Designing a minibinder against L-fucose mutarotase

This site on L-fucose mutarotase poses a problem of mixed chemistry: nonpolar side chains lie among charged ones, across both loops and helices. A binder must cover oily surface without stranding charges away from water.

Target sequence: MLKGIDPLLTPELLQALRAMGHGNTIAIVDANFPAASTGPPVIRLAGASVTDAANAILSLMPLDDFVDEAAWCMEVVGDPSADLPVYKEFRESMLKHEGGNFELKKLERMKFYEQASKAFCVVSTSETRLYGNLLLKKGVVRA

Starting binder, with 76 residues and three helices: SFEGLKTYIAGRPLTEAQREALQSMIAAYDKEIAEARRELAAAEGAGASPERLRKLRWKLQILQMERARIQRELNQ

This is the structural model for those sequences.
Amino acid sequence: MLKGIDPLLTPELLQALRAMGHGNTIAIVDANFPAASTGPPVIRLAGASVTDAANAILSLMPLDDFVDEAAWCMEVVGDPSADLPVYKEFRESMLKHEGGNFELKKLERMKFYEQASKAFCVVSTSETRLYGNLLLKKGVVRA
Amino acid sequence: SFEGLKTYIAGRPLTEAQREALQSMIAAYDKEIAEARRELAAAEGAGASPERLRKLRWKLQILQMERARIQRELNQ
Repeated sequence: MLKGIDPLLTPELLQALRAMGHGNTIAIVDANFPAASTGPPVIRLAGASVTDAANAILSLMPLDDFVDEAAWCMEVVGDPSADLPVYKEFRESMLKHEGGNFELKKLERMKFYEQASKAFCVVSTSETRLYGNLLLKKGVVRA
Repeated sequence: SFEGLKTYIAGRPLTEAQREALQSMIAAYDKEIAEARRELAAAEGAGASPERLRKLRWKLQILQMERARIQRELNQ
């Protein structure tokens, strides 16, 4: 463990976050998401909820303010307007770390899979709620 | 109604509202699968590229796998 570093930020996850460049993405996904077959390297956070993992990552990784959209969750099939408790938790974490400068957007499920296949890595969690999936785009650290 | 989805947790006994939400999801998956099958058939008939056909087959496979997972939750 490190002072000032969330315990969920393992050596492998810290290395990935530091290695990511501006505009790279990271997917944080629930226990049922097909992480191993999505393409990018998988980092497993056994026992973590998706929102605890998201909060840990956002404590270090800035979101990309050069683009209109830098954070996405997955749309509910058949109900695109649904606002699930897990989405509210994602927005709360974004507010805590980014001060309200970013809006959580939605991706249609097949678009989410496509974008996750292009991510720098996929963080697999033990989240058991449906639609516990978040995609984040890394920005720049400013003075 | 999808309201029961707000409280759904995998592996726990379903409430009536949660069961209704999963049944509504099955209906939505059935609609999406039917559309994906028609799209694939049309692309095959038009002689679409192997890349296009692979993407359409992948879409159908994902929808079918996800539907099967939801159906298993309803059966438990």

All structures and binding effects here are computed rather than measured. Each mutant is built on and compared with the working design, the best binder so far, and substitutions always refer to the binder.

1. Problem: Y29 in helix 2 rests on target V77, and L63 in helix 3 grazes target R109. True or false: Y29A+L63F would cost the binder some predicted binding. Solution: True, much is lost, and the starting design stays. No reliable bound pose emerges. Removing the ring may uncover target V77, or phenylalanine may crowd the interface.

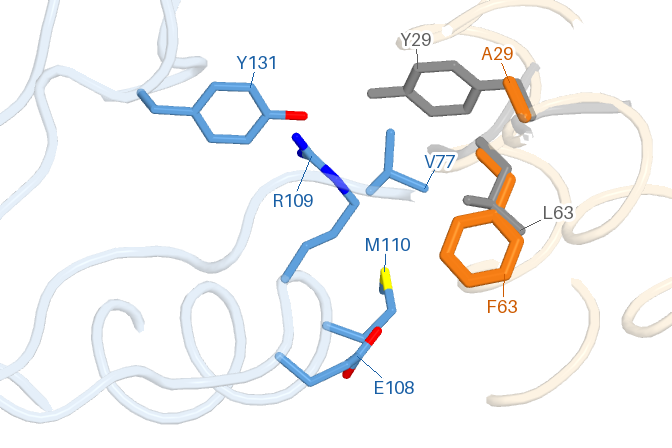
Y29A+L63F is overlaid on the earlier pose near target V77, R109 and M110, with old side chains gray, new ones orange and target residues blue. Throughout, dashed lines are the polar contacts of just the one model drawn; the text counts only contacts that most of the models share.

2. Problem: L5 in helix 1 contacts target V76 and L130, and K59 in helix 3 lies against target M110. How would L5W+K59I change modelled engagement? Solution: It weakens engagement greatly and is set aside. The binder cannot be placed with confidence. Tryptophan may be too large for the leucine's space, though its effect is not isolated.

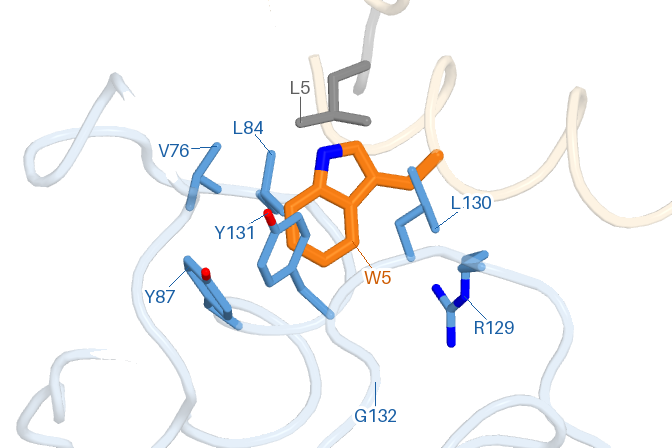
L5W is overlaid on the earlier pose near target V76, L84 and L130.

3. Problem: Loop residue A10 touches target T128, and their backbones share a hydrogen bond. L63 brushes target R109. With A10P+L63I, is the binder predicted to become less sticky? Solution: No, it becomes far stickier, and this is the new working design. P10 still touches target T128 but loses the hydrogen bond, while I63 meets target M110, which binder W58 leaves. Binder M25 and M65 gain target V77 and P34 respectively, and binder K55 forms a salt bridge with target E114. Proline may stiffen the loop and isoleucine may seat helix 3 better, but the credit cannot be divided.

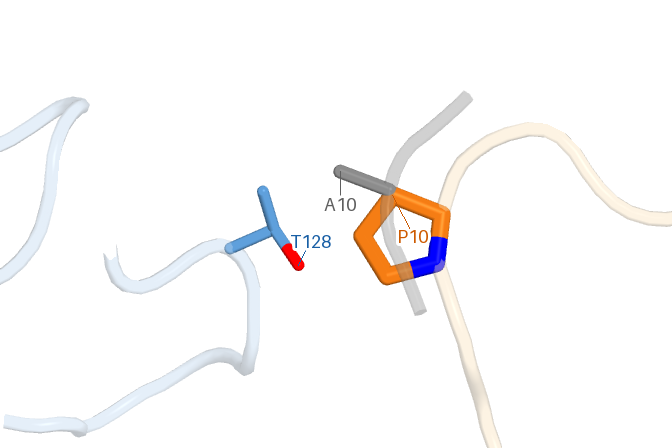
A10P is shown beside target T128.

4. Problem: F2 in helix 1 covers target V76, G78 and D79, while K59 contacts target M110. True or false: F2I+K59L would reduce predicted binding. Solution: True, and sharply, so the mutant is dropped. I2 trades the ring's partners for target A82, and L59 touches target M110 and Y113. Binder M25 loses target V77, and binder M65 loses target P34. A flat ring probably suits the glycine-containing target loop better than a branched chain.

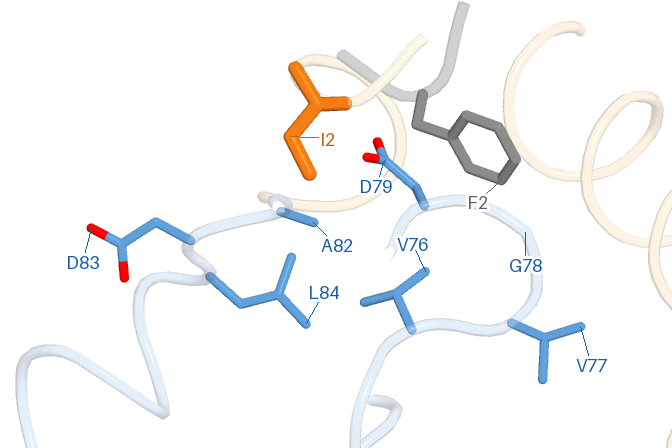
F2I is shown with target V76, G78, D79 and A82.

5. Problem: Y29 leans on target V77, whereas Q71 in helix 3 has no lasting partner on the target. How would Y29F+Q71R change computed engagement? Solution: It leaves engagement about the same, and the working design stands. F29 keeps target V77, and R71 finds no steady contact. This suggests that the ring at position 29 does its job without the hydroxyl.

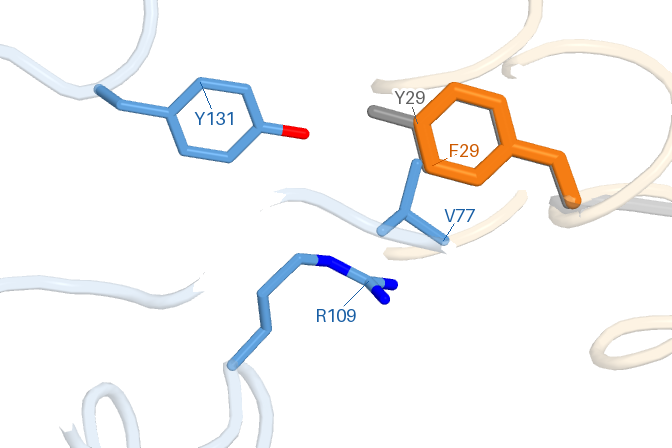
Y29F is shown with target V77, R109 and Y131.

6. Problem: Loop residue A48 makes no steady target contact, while W58 in helix 3 lies against target Y113. Does A48S+W58R make the modelled binder less sticky? Solution: Yes, far less, and neither substitution is kept. There is no dependable pose. W58R is the likelier cause, since it replaces a broad aromatic face at the interface with a flexible, charged chain.

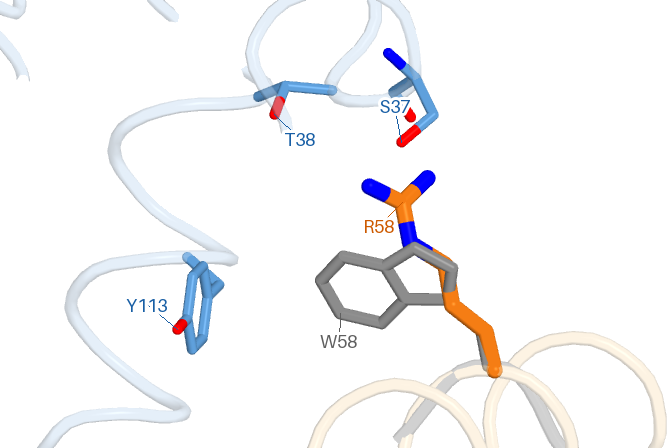
W58R is overlaid on the earlier pose near target S37, T38 and Y113.

7. Problem: M25 in helix 2 spans target V77, L130 and Y131, and M65 in helix 3 covers target P34. True or false: M25I+M65R would sacrifice predicted binding. Solution: True, a great deal, so the working design stays. I25 reaches only target V77, and R65 has no steady partner. The salt bridge to target E114 also goes, although binder Y29 gains contacts. Methionine's long nonpolar chain may matter at either position.

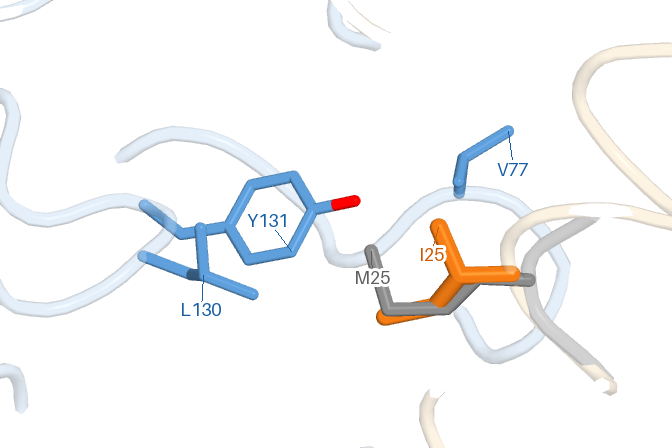
M25I is shown with target V77, L130 and Y131.

8. Problem: L5 now sits against target V76 and L84, and I63 against target M110. How would L5Y+I63Y alter predicted engagement? Solution: It weakens engagement severely and is discarded. No trustworthy pose is found. As with the earlier aromatic substitutions at these positions, excess bulk is a plausible cause at one or both.

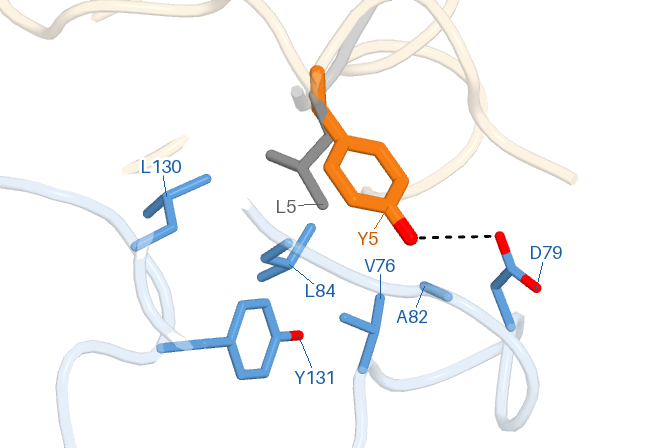
L5Y is shown with target V76, L84, L130 and Y131.

9. Problem: K6 in helix 1 skims target D83, L84 and P85, while M25 contacts target V77, L130 and Y131. Is K6A+M25F expected to be less sticky? Solution: Yes, much less, and it is not retained. Its placement is uncertain, so contacts offer no explanation. A rigid ring may not fit where methionine bends, and alanine gives up lysine's reach.

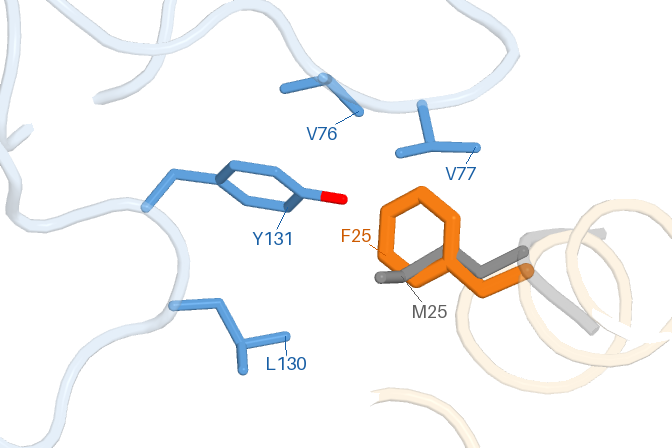
M25F is shown with target V76, V77, L130 and Y131.

10. Problem: L22 in helix 2 lightly contacts target L130, and K59 rests on target M110. True or false: L22M+K59L would cost predicted binding. Solution: False; it gains binding and becomes the working design. M22 remains marginal, while L59 lies against target M110 and E114. Binder W58 adds target T38 and a hydrogen bond to the backbone of target S37, though binder M25 loses target L130. Leucine plausibly suits the nonpolar methionine opposite it, but M22 may contribute. The result also points to F2I as the liability in mutant 4.

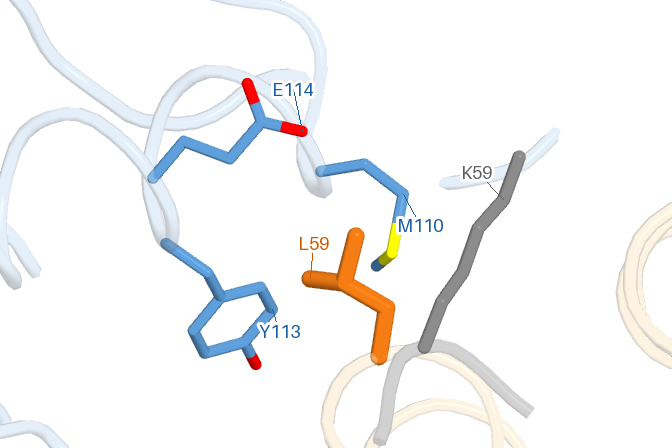
K59L is shown with target M110, Y113 and E114.

11. Problem: A28 in helix 2 touches target V77, and I70 in helix 3 touches target L130. How would A28F+I70F affect modelled engagement? Solution: It weakens engagement greatly, and the working design stands. Both rings keep those partners, but binder M25 loses target Y131 and binder Y29 loses target V77. The added bulk seems to displace neighbors, which a new salt bridge from binder K6 to target D79 does not offset.

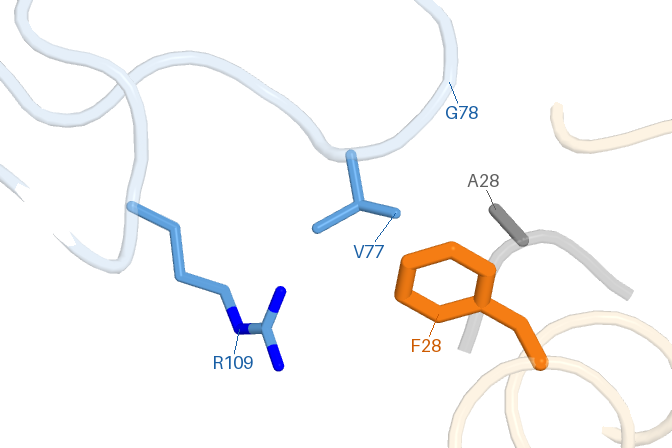
A28F is shown with target V77, G78 and R109.

12. Problem: In helix 3, L59 contacts target M110 and E114, and I62 contacts target P34 and Y113. With L59H+I62F, does predicted stickiness fall? Solution: Yes, steeply, and the pair is dropped. No convincing pose results. Histidine brings polarity to a packing position, and phenylalanine may overfill the space a helical turn away; either could be responsible.

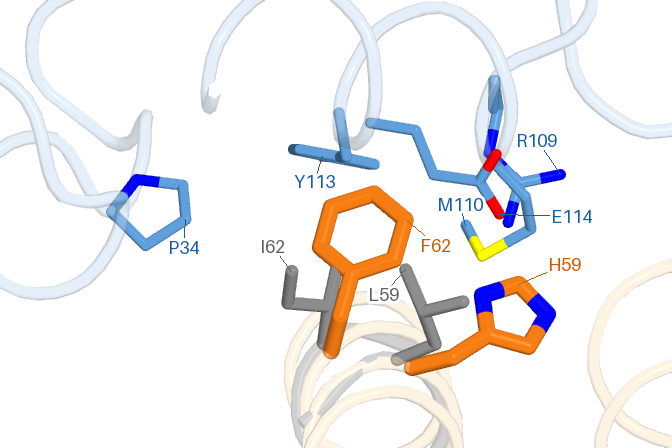
L59H+I62F is overlaid on the earlier pose near target P34, M110, Y113 and E114.

13. Problem: M25 now bridges target V77 and Y131, while L59 meets target M110 and E114. True or false: M25I+L59F would lower computed binding. Solution: True, binding is lost, and nothing carries forward. I25 retains only target V77 and F59 only target M110, although binder R69 gains a salt bridge with target D30. Isoleucine again misses target Y131, suggesting that it lacks the reach.

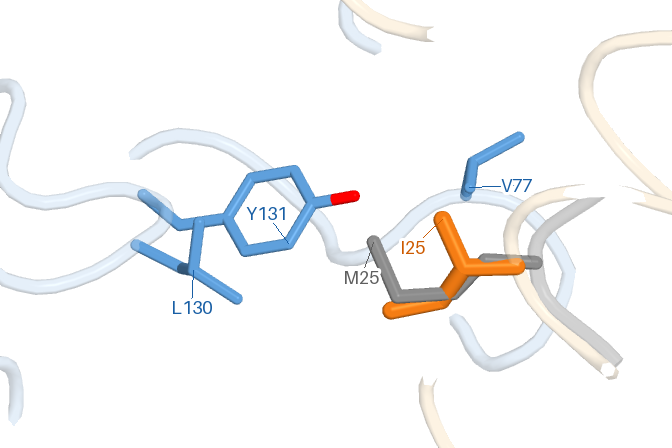
M25I is shown beside target V77, L130 and Y131.

14. Problem: K6 lies on target P85. E32 in helix 2 forms a salt bridge with target R109, close to the like charge of target E108. How would K6R+E32D change predicted engagement? Solution: It weakens engagement sharply and is set aside. R6 keeps target P85, while D32 loses the salt bridge yet stays near target E108. Shortening the acid probably removes the attraction and leaves the repulsion, though R6 may share the blame.

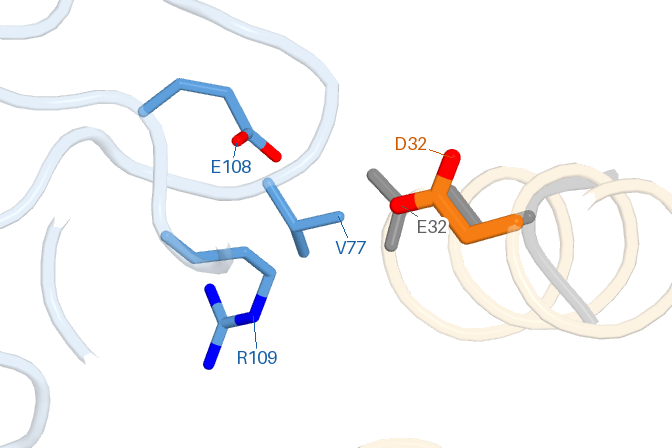
E32D is shown with target V77, E108 and R109.

15. Problem: M25 touches target V77 and Y131, and Y29 touches target V77 and R109. Is the binder predicted to be less sticky with M25L+Y29L? Solution: Yes, less sticky, so the working design stays. L25 only grazes the target, and L29 holds target V77 but loses R109. Both remain nonpolar, so length and shape appear to matter as well as oiliness.

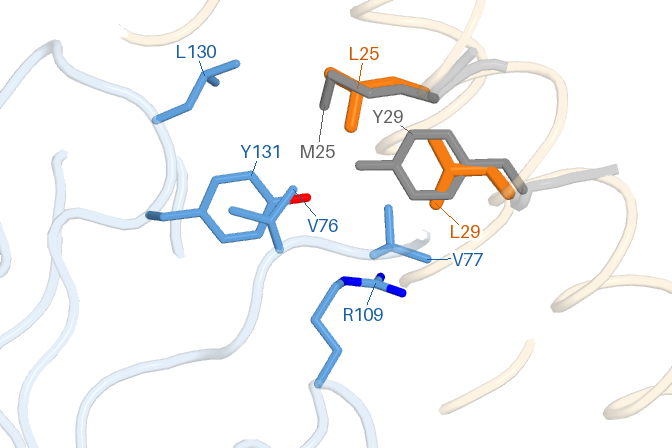
M25L+Y29L is shown with target V76, V77, R109, L130 and Y131.

16. Problem: F2 lies across target V76, G78 and D79, and K6 meets target P85. True or false: F2M+K6L would give up modelled binding. Solution: True, by a wide margin, and it is not kept. M2 holds target V76 and D79 but misses G78, while L6 shifts to target L84. Losing the flat ring may again be costly, though that effect is not isolated.

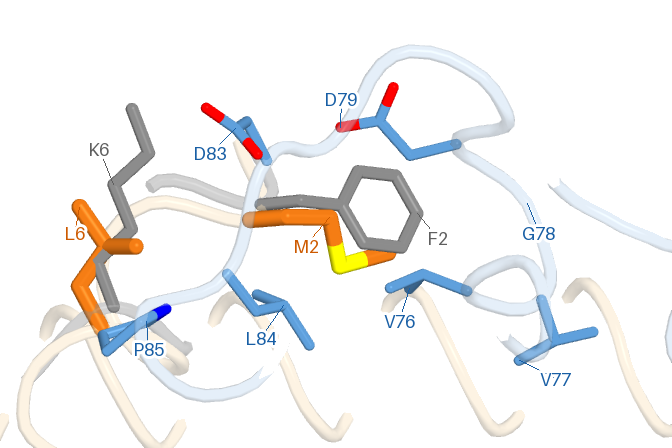
F2M+K6L is shown with target V76, G78, D79, L84 and P85.

17. Problem: E32 and helix 3 residue E66 both form salt bridges with target R109. E66 also rests against target Y113 and hydrogen-bonds to it. What would E32T+E66F do to computed engagement? Solution: It weakens engagement greatly and is discarded. No reliable pose remains. Removing both acids likely deprives target R109 of its charge partners on the binder, and phenylalanine cannot replace the hydrogen bond.

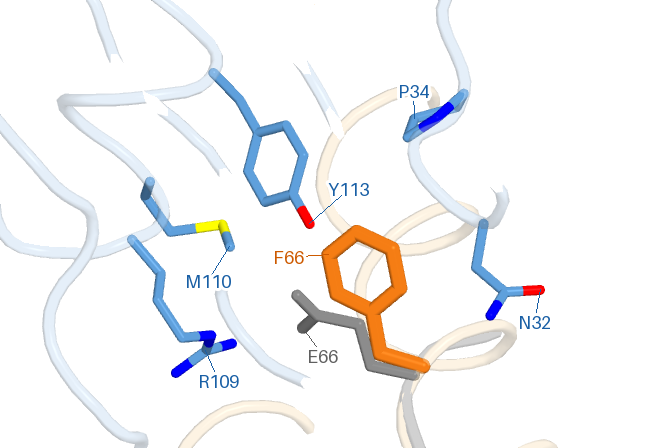
E66F is overlaid on the earlier pose near target P34, R109 and Y113.

18. Problem: P10 sits against target T128, and M65 against target P34. Does P10Q+M65T make the modelled binder less sticky? Solution: Yes, far less, and the working design stands. The bound arrangement is uncertain. Glutamine may loosen the loop, while threonine is shorter than methionine and less suited to a helix.

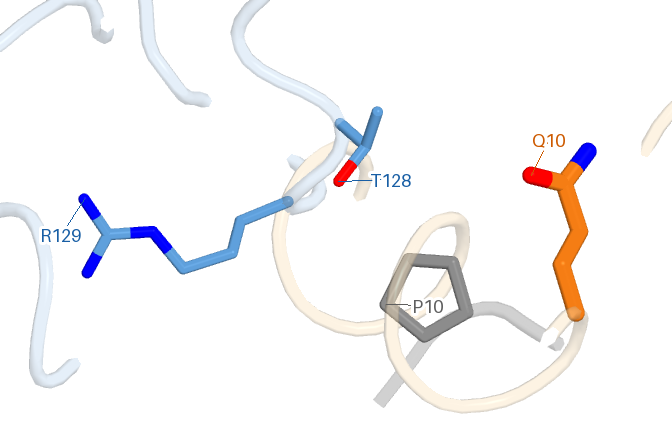
P10Q is overlaid on the earlier pose near target T128 and R129.

The best design overall is mutant 10, which carries A10P+L22M+K59L+L63I and is predicted to bind far better than the start.

Final sequence: SFEGLKTYIPGRPLTEAQREAMQSMIAAYDKEIAEARRELAAAEGAGASPERLRKLRWLLQIIQMERARIQRELNQ

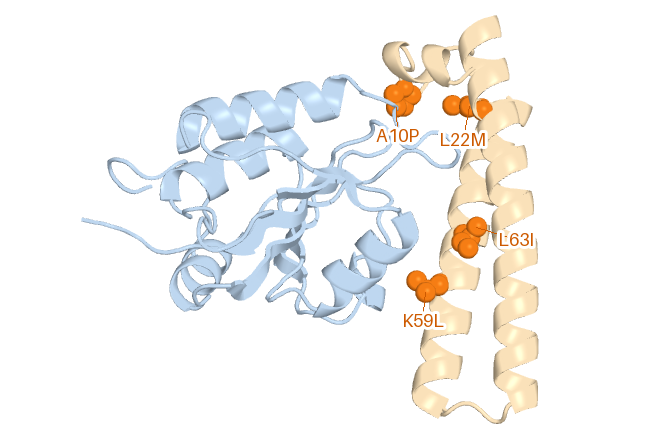
The final complex has the target in pale blue and the binder in pale orange, with side chains that differ from the start as orange spheres.

The predictions favor closely fitted nonpolar side chains, although paired substitutions make each preference an inference. Against the target's loops, they favor binder F2's flat ring, a medium aliphatic L5, proline at 10, a long, flexible M25, a small A28 and either tyrosine or phenylalanine at 29. Around target P34, M110 and Y113, they favor an aromatic W58 with nonpolar L59, I62, I63 and M65 on the binder.

They also favor glutamates at binder positions 32 and 66, long enough to reach target R109. The changes to avoid are shortening or removing those acids, putting arginine at 58 or 65, swapping M25 for a branched chain or a ring, and forcing aromatic bulk into places where smaller side chains already fit.